Engineer: The target is the co-chaperone DjlA N-terminal domain-containing protein from Sulfitobacter.

Target sequence: MPFLIALIGIAITAYIWMNRVKRGTEIAGELMDAAGDVKNAARRFGFRRRANQHPVEGIDDPKLAIGGLAVAFLEMDDLPTTDARAQMDISMRKHLNLDADTAQEIAILGRWFVEECHGPVQAFPRLAKKLHKMDGASYFDDLMAILNDMTHTSAGGPSTRQTKALSDLARVFRLK

Starting minibinder sequence: SEALLAIAAEMRSFFRAVIRGELDDEEIERRRREIKARIRRLEEEADEDDFDFLFSLSLLLSIFSYYVRERRRR

Predicted starting complex, target first:
């Protein structure tokens, strides 16, 4: 967990510093140091943010696109639970051969991608097209396994939005 | 730059108000969206160093919002 722990630790530290009423120059300096560390950490996951480019287009690691898809899928459930989030982590680690730290880092960045796309319904097709553009169908089976595992945490199965997302995903990958 | 210090100070004020319970859920979301919009606008005009800093602020805002949301879901 060293990367994510450092990221979360930086966020908590900035939170505590902001709460304790420091002079503006001291706070700005500490925030800028934290921002630099966060930026470098994001690049280690193969993400390159560039001006004049949508954030999704900067994804260079297929597993990060899958993390964004999993988070978007989770958020298409009406009431995502702690159990559903835990299943997402378990399924990503299992099907993508990730350690716990890496899976958590990908989920945090994935949620940021969902926000940059203005919500899960908008994010899902964009991330799906990006994944297909990068690696074709190479990760399709792993992606479907992760998403299907997540649907089994709900007694009612997938929500209407989740069902549509699965159908749209098959279309993006040209599968019927 | 002066614009970067201003947005950092605004984020600090926002985080503090949320921590102190001074904002309801509607105001938290409104302030978050306003700060995000300002970051995006500044990114359009930023040089490389400023752009990298603004990206880090955007990520920090997302992490803070996740933390707040998780605490309220208990």

Analyst: Every verdict on binding comes from a predicted interface, so structures and outcomes alike are computed, not measured.

Engineer: What does R40Q, in the binder's second helix, do?

Analyst: It is predicted to diminish binding. R40 forms a salt bridge with target E116. Glutamine is shorter and neutral, so losing that charge pair is the likely cost, although the candidate cannot be placed reliably on the target. The starting design remains the incumbent.

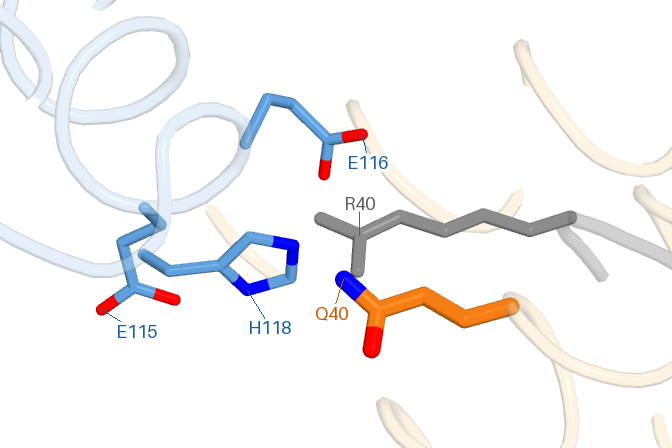
Binder R40Q near target E115, E116 and H118, with the old side chain gray, the new one orange and target residues blue. Each close-up shows one of several predicted models, with close polar atoms joined by dashes; the text follows the consensus of the predictions, so the two can differ.

Engineer: How about F15W in the first helix together with R73Y at the end of the third?

Analyst: Predicted binding is about the same, so neither is kept. Neither ring at binder position 15 holds a steady contact. R73 only grazes target P80, whereas tyrosine lies against target L74, P80, T81, T82 and R85 and hydrogen bonds to E75. The binder shifts, gaining some packing elsewhere but losing the salt bridge from its R69 to target E115, so gains and losses may cancel.

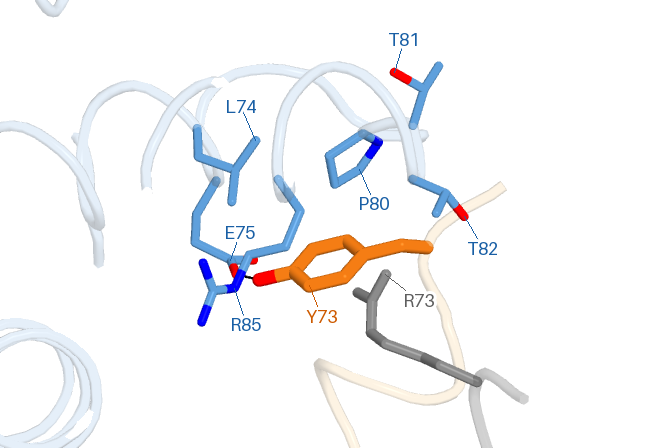
Binder R73Y near target E75, P80 and R85, with the old binder laid onto the new pose.

Engineer: And S62K, midway along the third helix?

Analyst: That is predicted to diminish binding sharply, and it is dropped. The small serine fits against target W112. No dependable arrangement emerges with lysine, but a long, charged chain plausibly lacks room beside that ring.

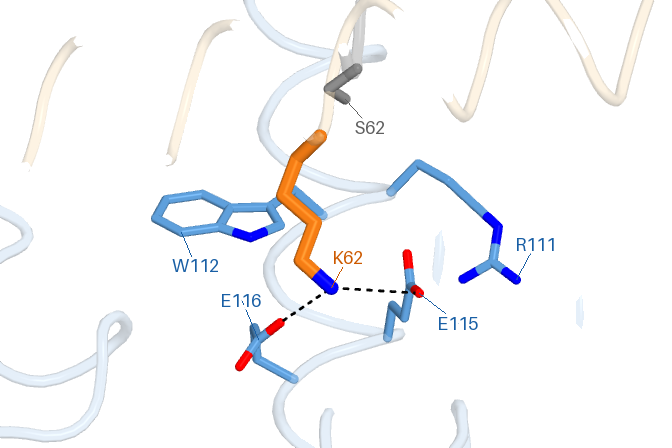
Binder S62K beside target R111, W112, E115 and E116.

Engineer: What happens with L60Y, in the same helix?

Analyst: Binding is predicted to diminish, so leucine stays. It makes only glancing contact with target A11 and L31. Tyrosine is bulkier and carries a polar hydroxyl, which may suit those nonpolar neighbours poorly, though the modelled complex is too uncertain to show it.

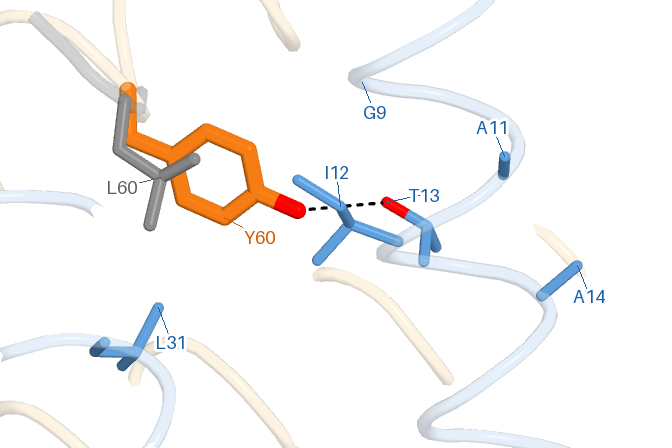
Binder L60Y among target A11, I12, T13 and L31.

Engineer: What about R16K in the first helix?

Analyst: It leaves predicted binding essentially unchanged and is not adopted. Arginine brushes target N19, while lysine keeps the positive charge and rests on target I16. The binder also moves, separating its Y66 from target R111 and its R69 from target E115, which may offset the new contact.

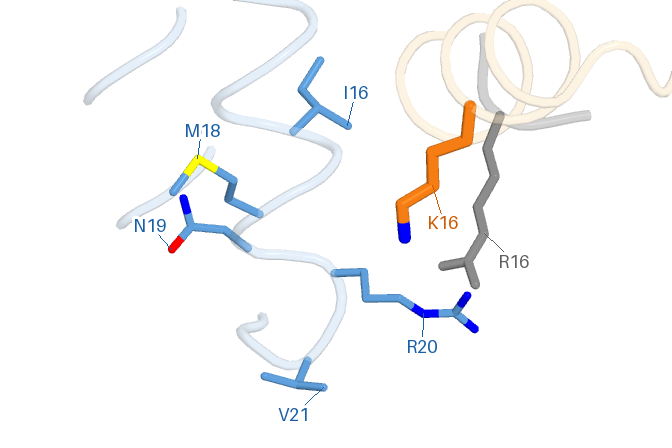
Binder R16K near target I16, M18 and N19.

Engineer: How does I63E, in the third helix, fare?

Analyst: It is predicted to boost binding, and this candidate becomes the incumbent. Isoleucine sits against target I108. Glutamate preserves that contact and adds a salt bridge to target R111, so it seems to suit a spot where a nonpolar surface meets a positive charge. As the binder resettles, its L60 meets target L31, and its S56 trades contact with target A35 for a hydrogen bond to target K39.

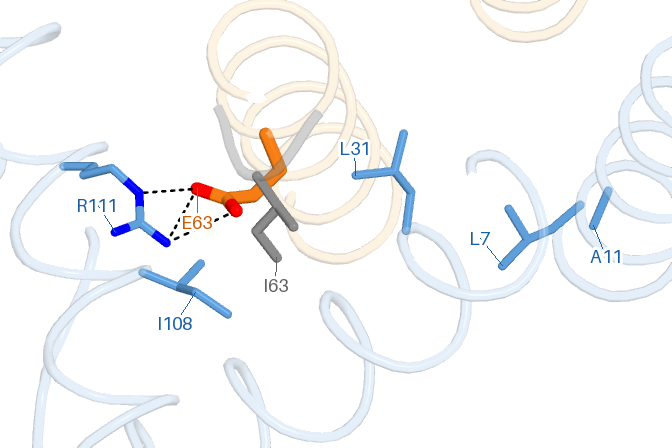
Binder I63E with target L31, I108 and R111.

Engineer: Suppose K36R in the second helix is combined with F53A in the third.

Analyst: The prediction hardly moves, and both are left behind. K36 pairs with target E116, while arginine turns to target E115, making a salt bridge and a backbone hydrogen bond. F53 has no persistent contact in the incumbent, and alanine there touches target M32 as the binder shifts. One charge pair may simply replace another, but the two mutations cannot be judged separately.

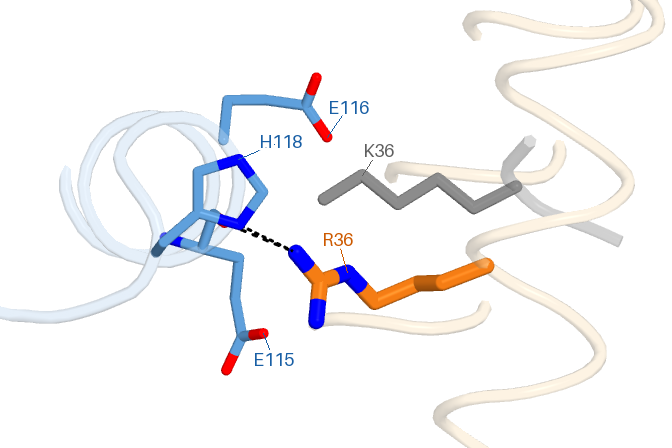
Binder K36R near target E115, E116 and H118.

Engineer: Back at binder position 63, what does E63D do?

Analyst: It is predicted to diminish binding greatly, so glutamate stays. Aspartate has the same charge but is one carbon shorter. Its placement is unresolved, but it probably cannot both cover target I108 and reach target R111. Since the uncharged isoleucine also lies against I108, length and packing appear to matter alongside charge.

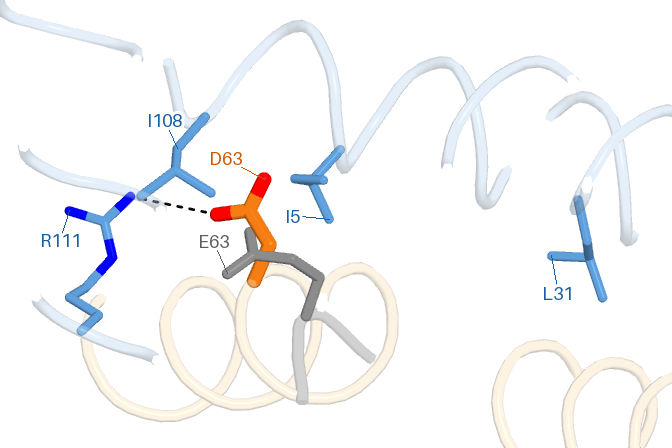
Binder E63D with target L31, I108 and R111.

Engineer: And L59N, one turn earlier on that helix?

Analyst: Binding is predicted to diminish steeply, and the incumbent stands. L59 nestles among target V38, K39 and W112. Asparagine is similar in size but polar, and burying its amide without hydrogen bond partners would be costly. That is an inference, as the candidate yields no trustworthy complex.

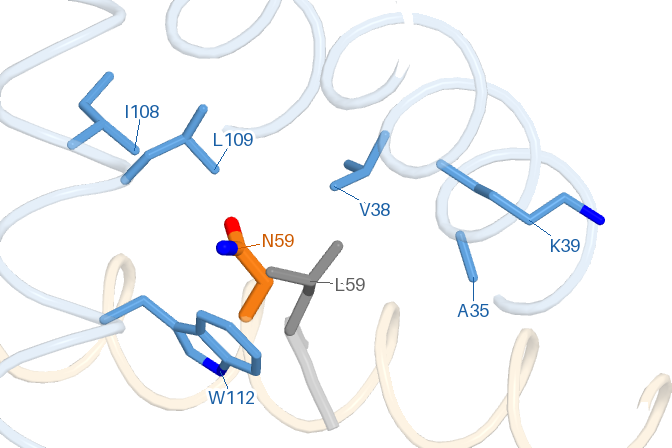
Binder L59N among target V38, K39, L109 and W112.

Engineer: What comes of D49L, near the start of the third helix?

Analyst: It is predicted to diminish binding severely and is discarded. D49 has no lasting contact with the target, and the leucine version has no well-defined placement, so the contacts do not explain this result.

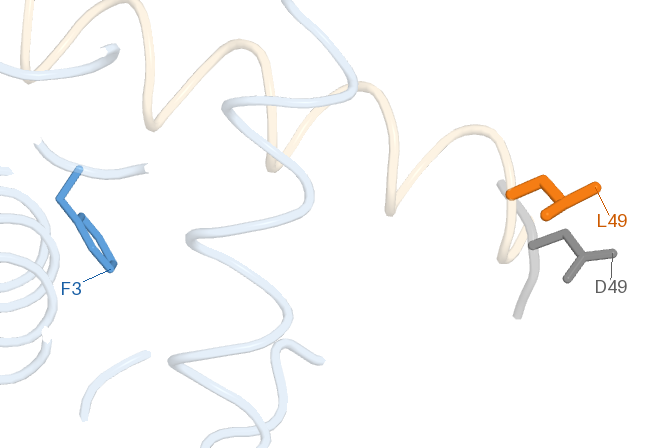
Binder D49L with target F3.

Engineer: How about A8K in the first helix?

Analyst: Predicted binding stays level, so alanine is retained. A8 makes no regular contact, while the longer lysine reaches target M32. The accompanying shift breaks the salt bridge between binder D52 and target K39, perhaps cancelling any gain.

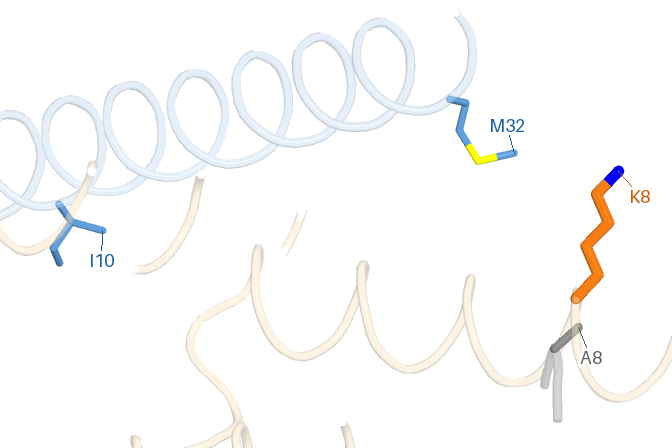
Binder A8K near target I10 and M32.

Engineer: What do L4A in the first helix and L59V in the third do together?

Analyst: The pair is predicted to boost binding, and both enter the incumbent. Binder position 4 has no steady contact before or after. Valine at 59 keeps target V38 and W112 and exchanges K39 for L109. Binder F55 moves from target K39 onto V38 and A42, and binder S56 regains its hydrogen bond to the backbone of target A35. A smaller side chain that, unlike asparagine, remains nonpolar may let the helix seat better, though L4A could share the credit.

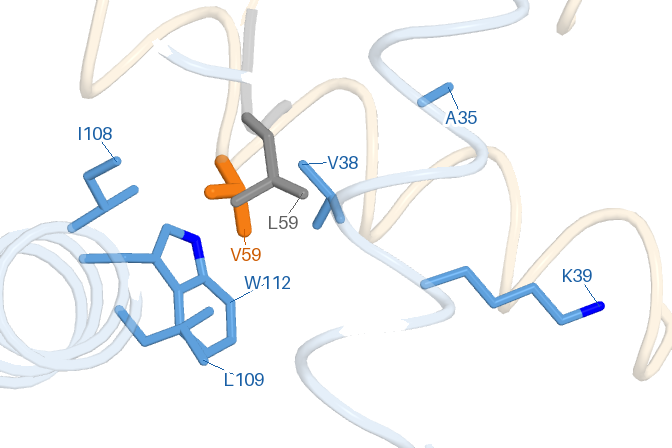
Binder L59V among target V38, K39, L109 and W112.

Engineer: And R73N, at the end of the third helix?

Analyst: No real change in binding is predicted, and the mutation is not kept. R73 now lies near target R85, another positive charge. Asparagine removes that pairing and makes no stable contact of its own. Together with the earlier tyrosine candidate, this suggests the position matters little.

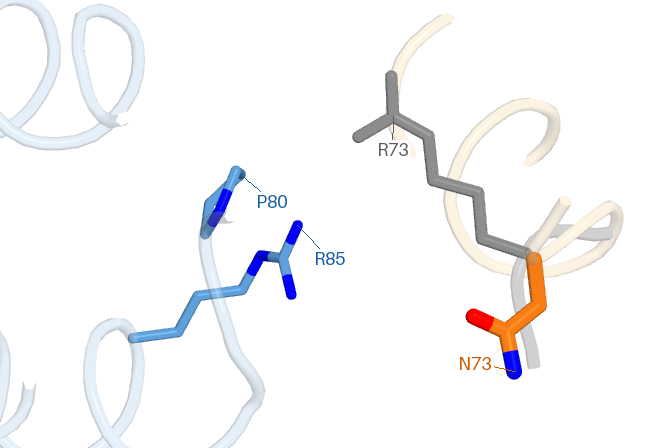
Binder R73N near target P80 and R85.

Engineer: What is the effect of Y67Q, also in the third helix?

Analyst: It is predicted to boost binding, giving a new incumbent. Tyrosine only skims target L4, whereas the slimmer, flexible glutamine hydrogen bonds to target T13. The binder also adjusts so that its M11 and F15 both meet target L31. The gain may come from the new bond, the added first-helix packing, or both.

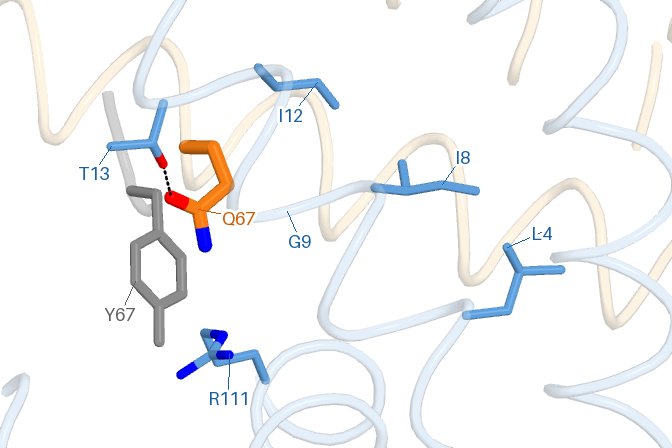
Binder Y67Q near target L4, I12 and T13.

Engineer: How does R12A, in the first helix, turn out?

Analyst: Predicted binding is much the same, and arginine stays. R12 leans on target A28 and L31. Alanine retains only A28, and binder F15 also parts from L31. Those particular contacts therefore seem dispensable, as does the charge at this position.

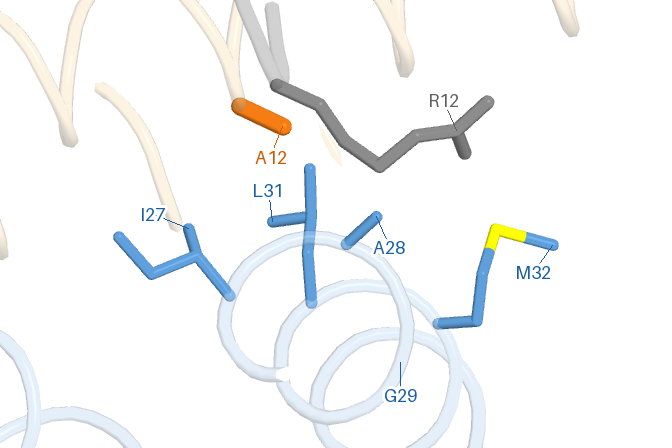
Binder R12A beside target A28, L31 and M32.

Engineer: What about D24S, in the loop between the first two helices?

Analyst: It makes no appreciable difference to predicted binding, so the incumbent holds. Neither aspartate nor serine engages the target, as fits a loop lying away from the interface.

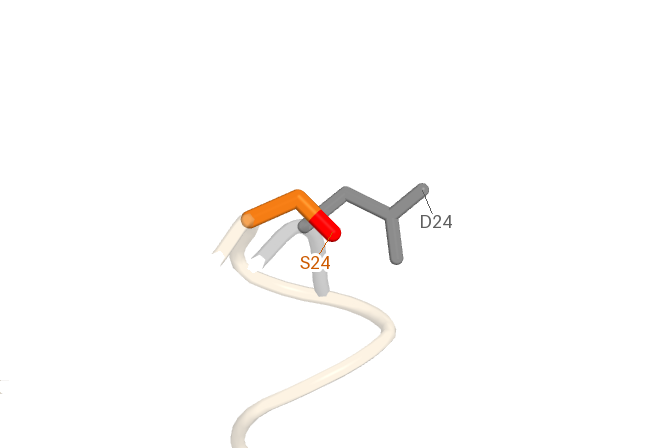
Binder D24S, with no target residue close enough to be drawn.

Engineer: And E43I in the second helix?

Analyst: That is predicted to diminish binding by a wide margin, and it is rejected. E43 forms a salt bridge with target R49, which isoleucine scarcely reaches and cannot pair with by charge. The binder shifts, and its M11, R12 and F55 lose target L31, A28 and V38 respectively. The bridge may thus help position the whole binder.

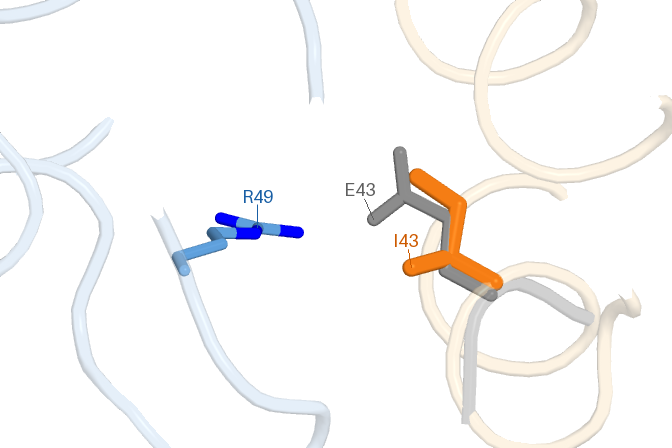
Binder E43I beside target R49, with the old binder laid onto the new pose.

Engineer: What happens with S62N and R71Y, both in the third helix?

Analyst: Together they are predicted to diminish binding, so neither is kept. S62 touches target W112 and hydrogen bonds to target E115. Asparagine touches both but bonds instead to the backbone of target R111. R71 hydrogen bonds to target T13 and lies along target I16, and tyrosine loses both contacts. The binder's first helix also gives up packing against target A28 and L31. Either mutation could be responsible.

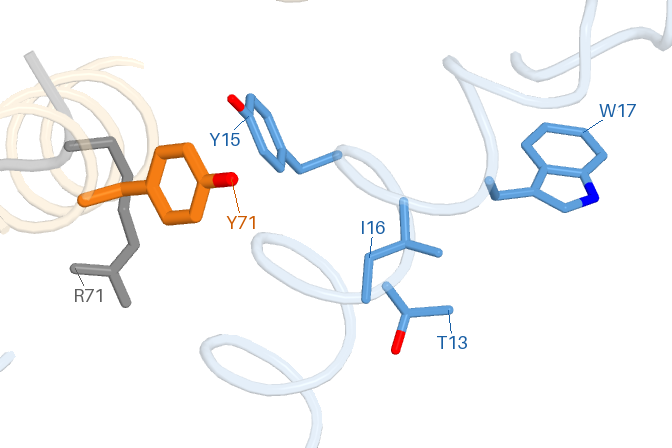
Binder R71Y near target T13, Y15, I16 and W17.

Engineer: Which design comes out best overall?

Analyst: The incumbent carrying L4A, L59V, I63E and Y67Q, which together are predicted to boost binding greatly over the start, with a confidently modelled interface.

Its sequence: SEAALAIAAEMRSFFRAVIRGELDDEEIERRRREIKARIRRLEEEADEDDFDFLFSLSVLLSEFSYQVRERRRR

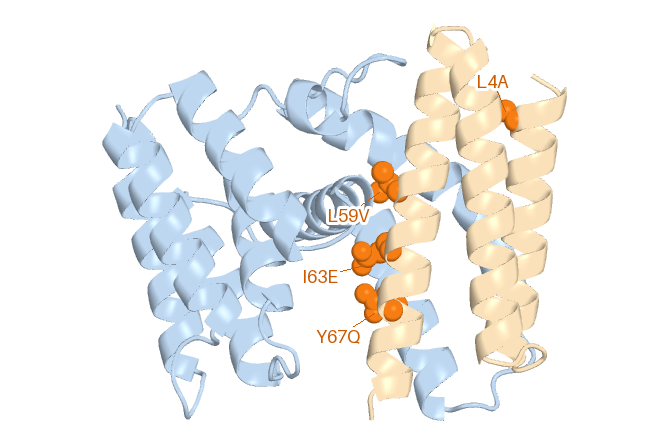
The whole final complex, with the target pale blue, the binder pale orange and side chains that differ from the start as orange spheres.

Engineer: So what does this target want from a binder?

Analyst: The predictions favor a third helix that presents a nonpolar face to target V38, L109, W112 and their neighbours, through binder F55, V59 and L60. Position 59 appears to need a compact hydrophobic side chain, and position 62 a small one such as serine against W112. The binder's first helix adds packing on target L31, though it tolerates more change.

Around that core, they favor polar side chains with matching charge and enough reach: binder E63 to target R111, binder E43 to target R49, binder R40 to target E116, and binder Q67 to target T13.

They disfavor neutralizing binder R40 or E43, shortening E63 to aspartate, and placing asparagine at 59, tyrosine at 60 or lysine at 62. Leucine at 49 is also disfavored, for unclear reasons. Extra contacts at binder positions 8, 16 and 73 bring no predicted gain in candidates that lose contacts elsewhere.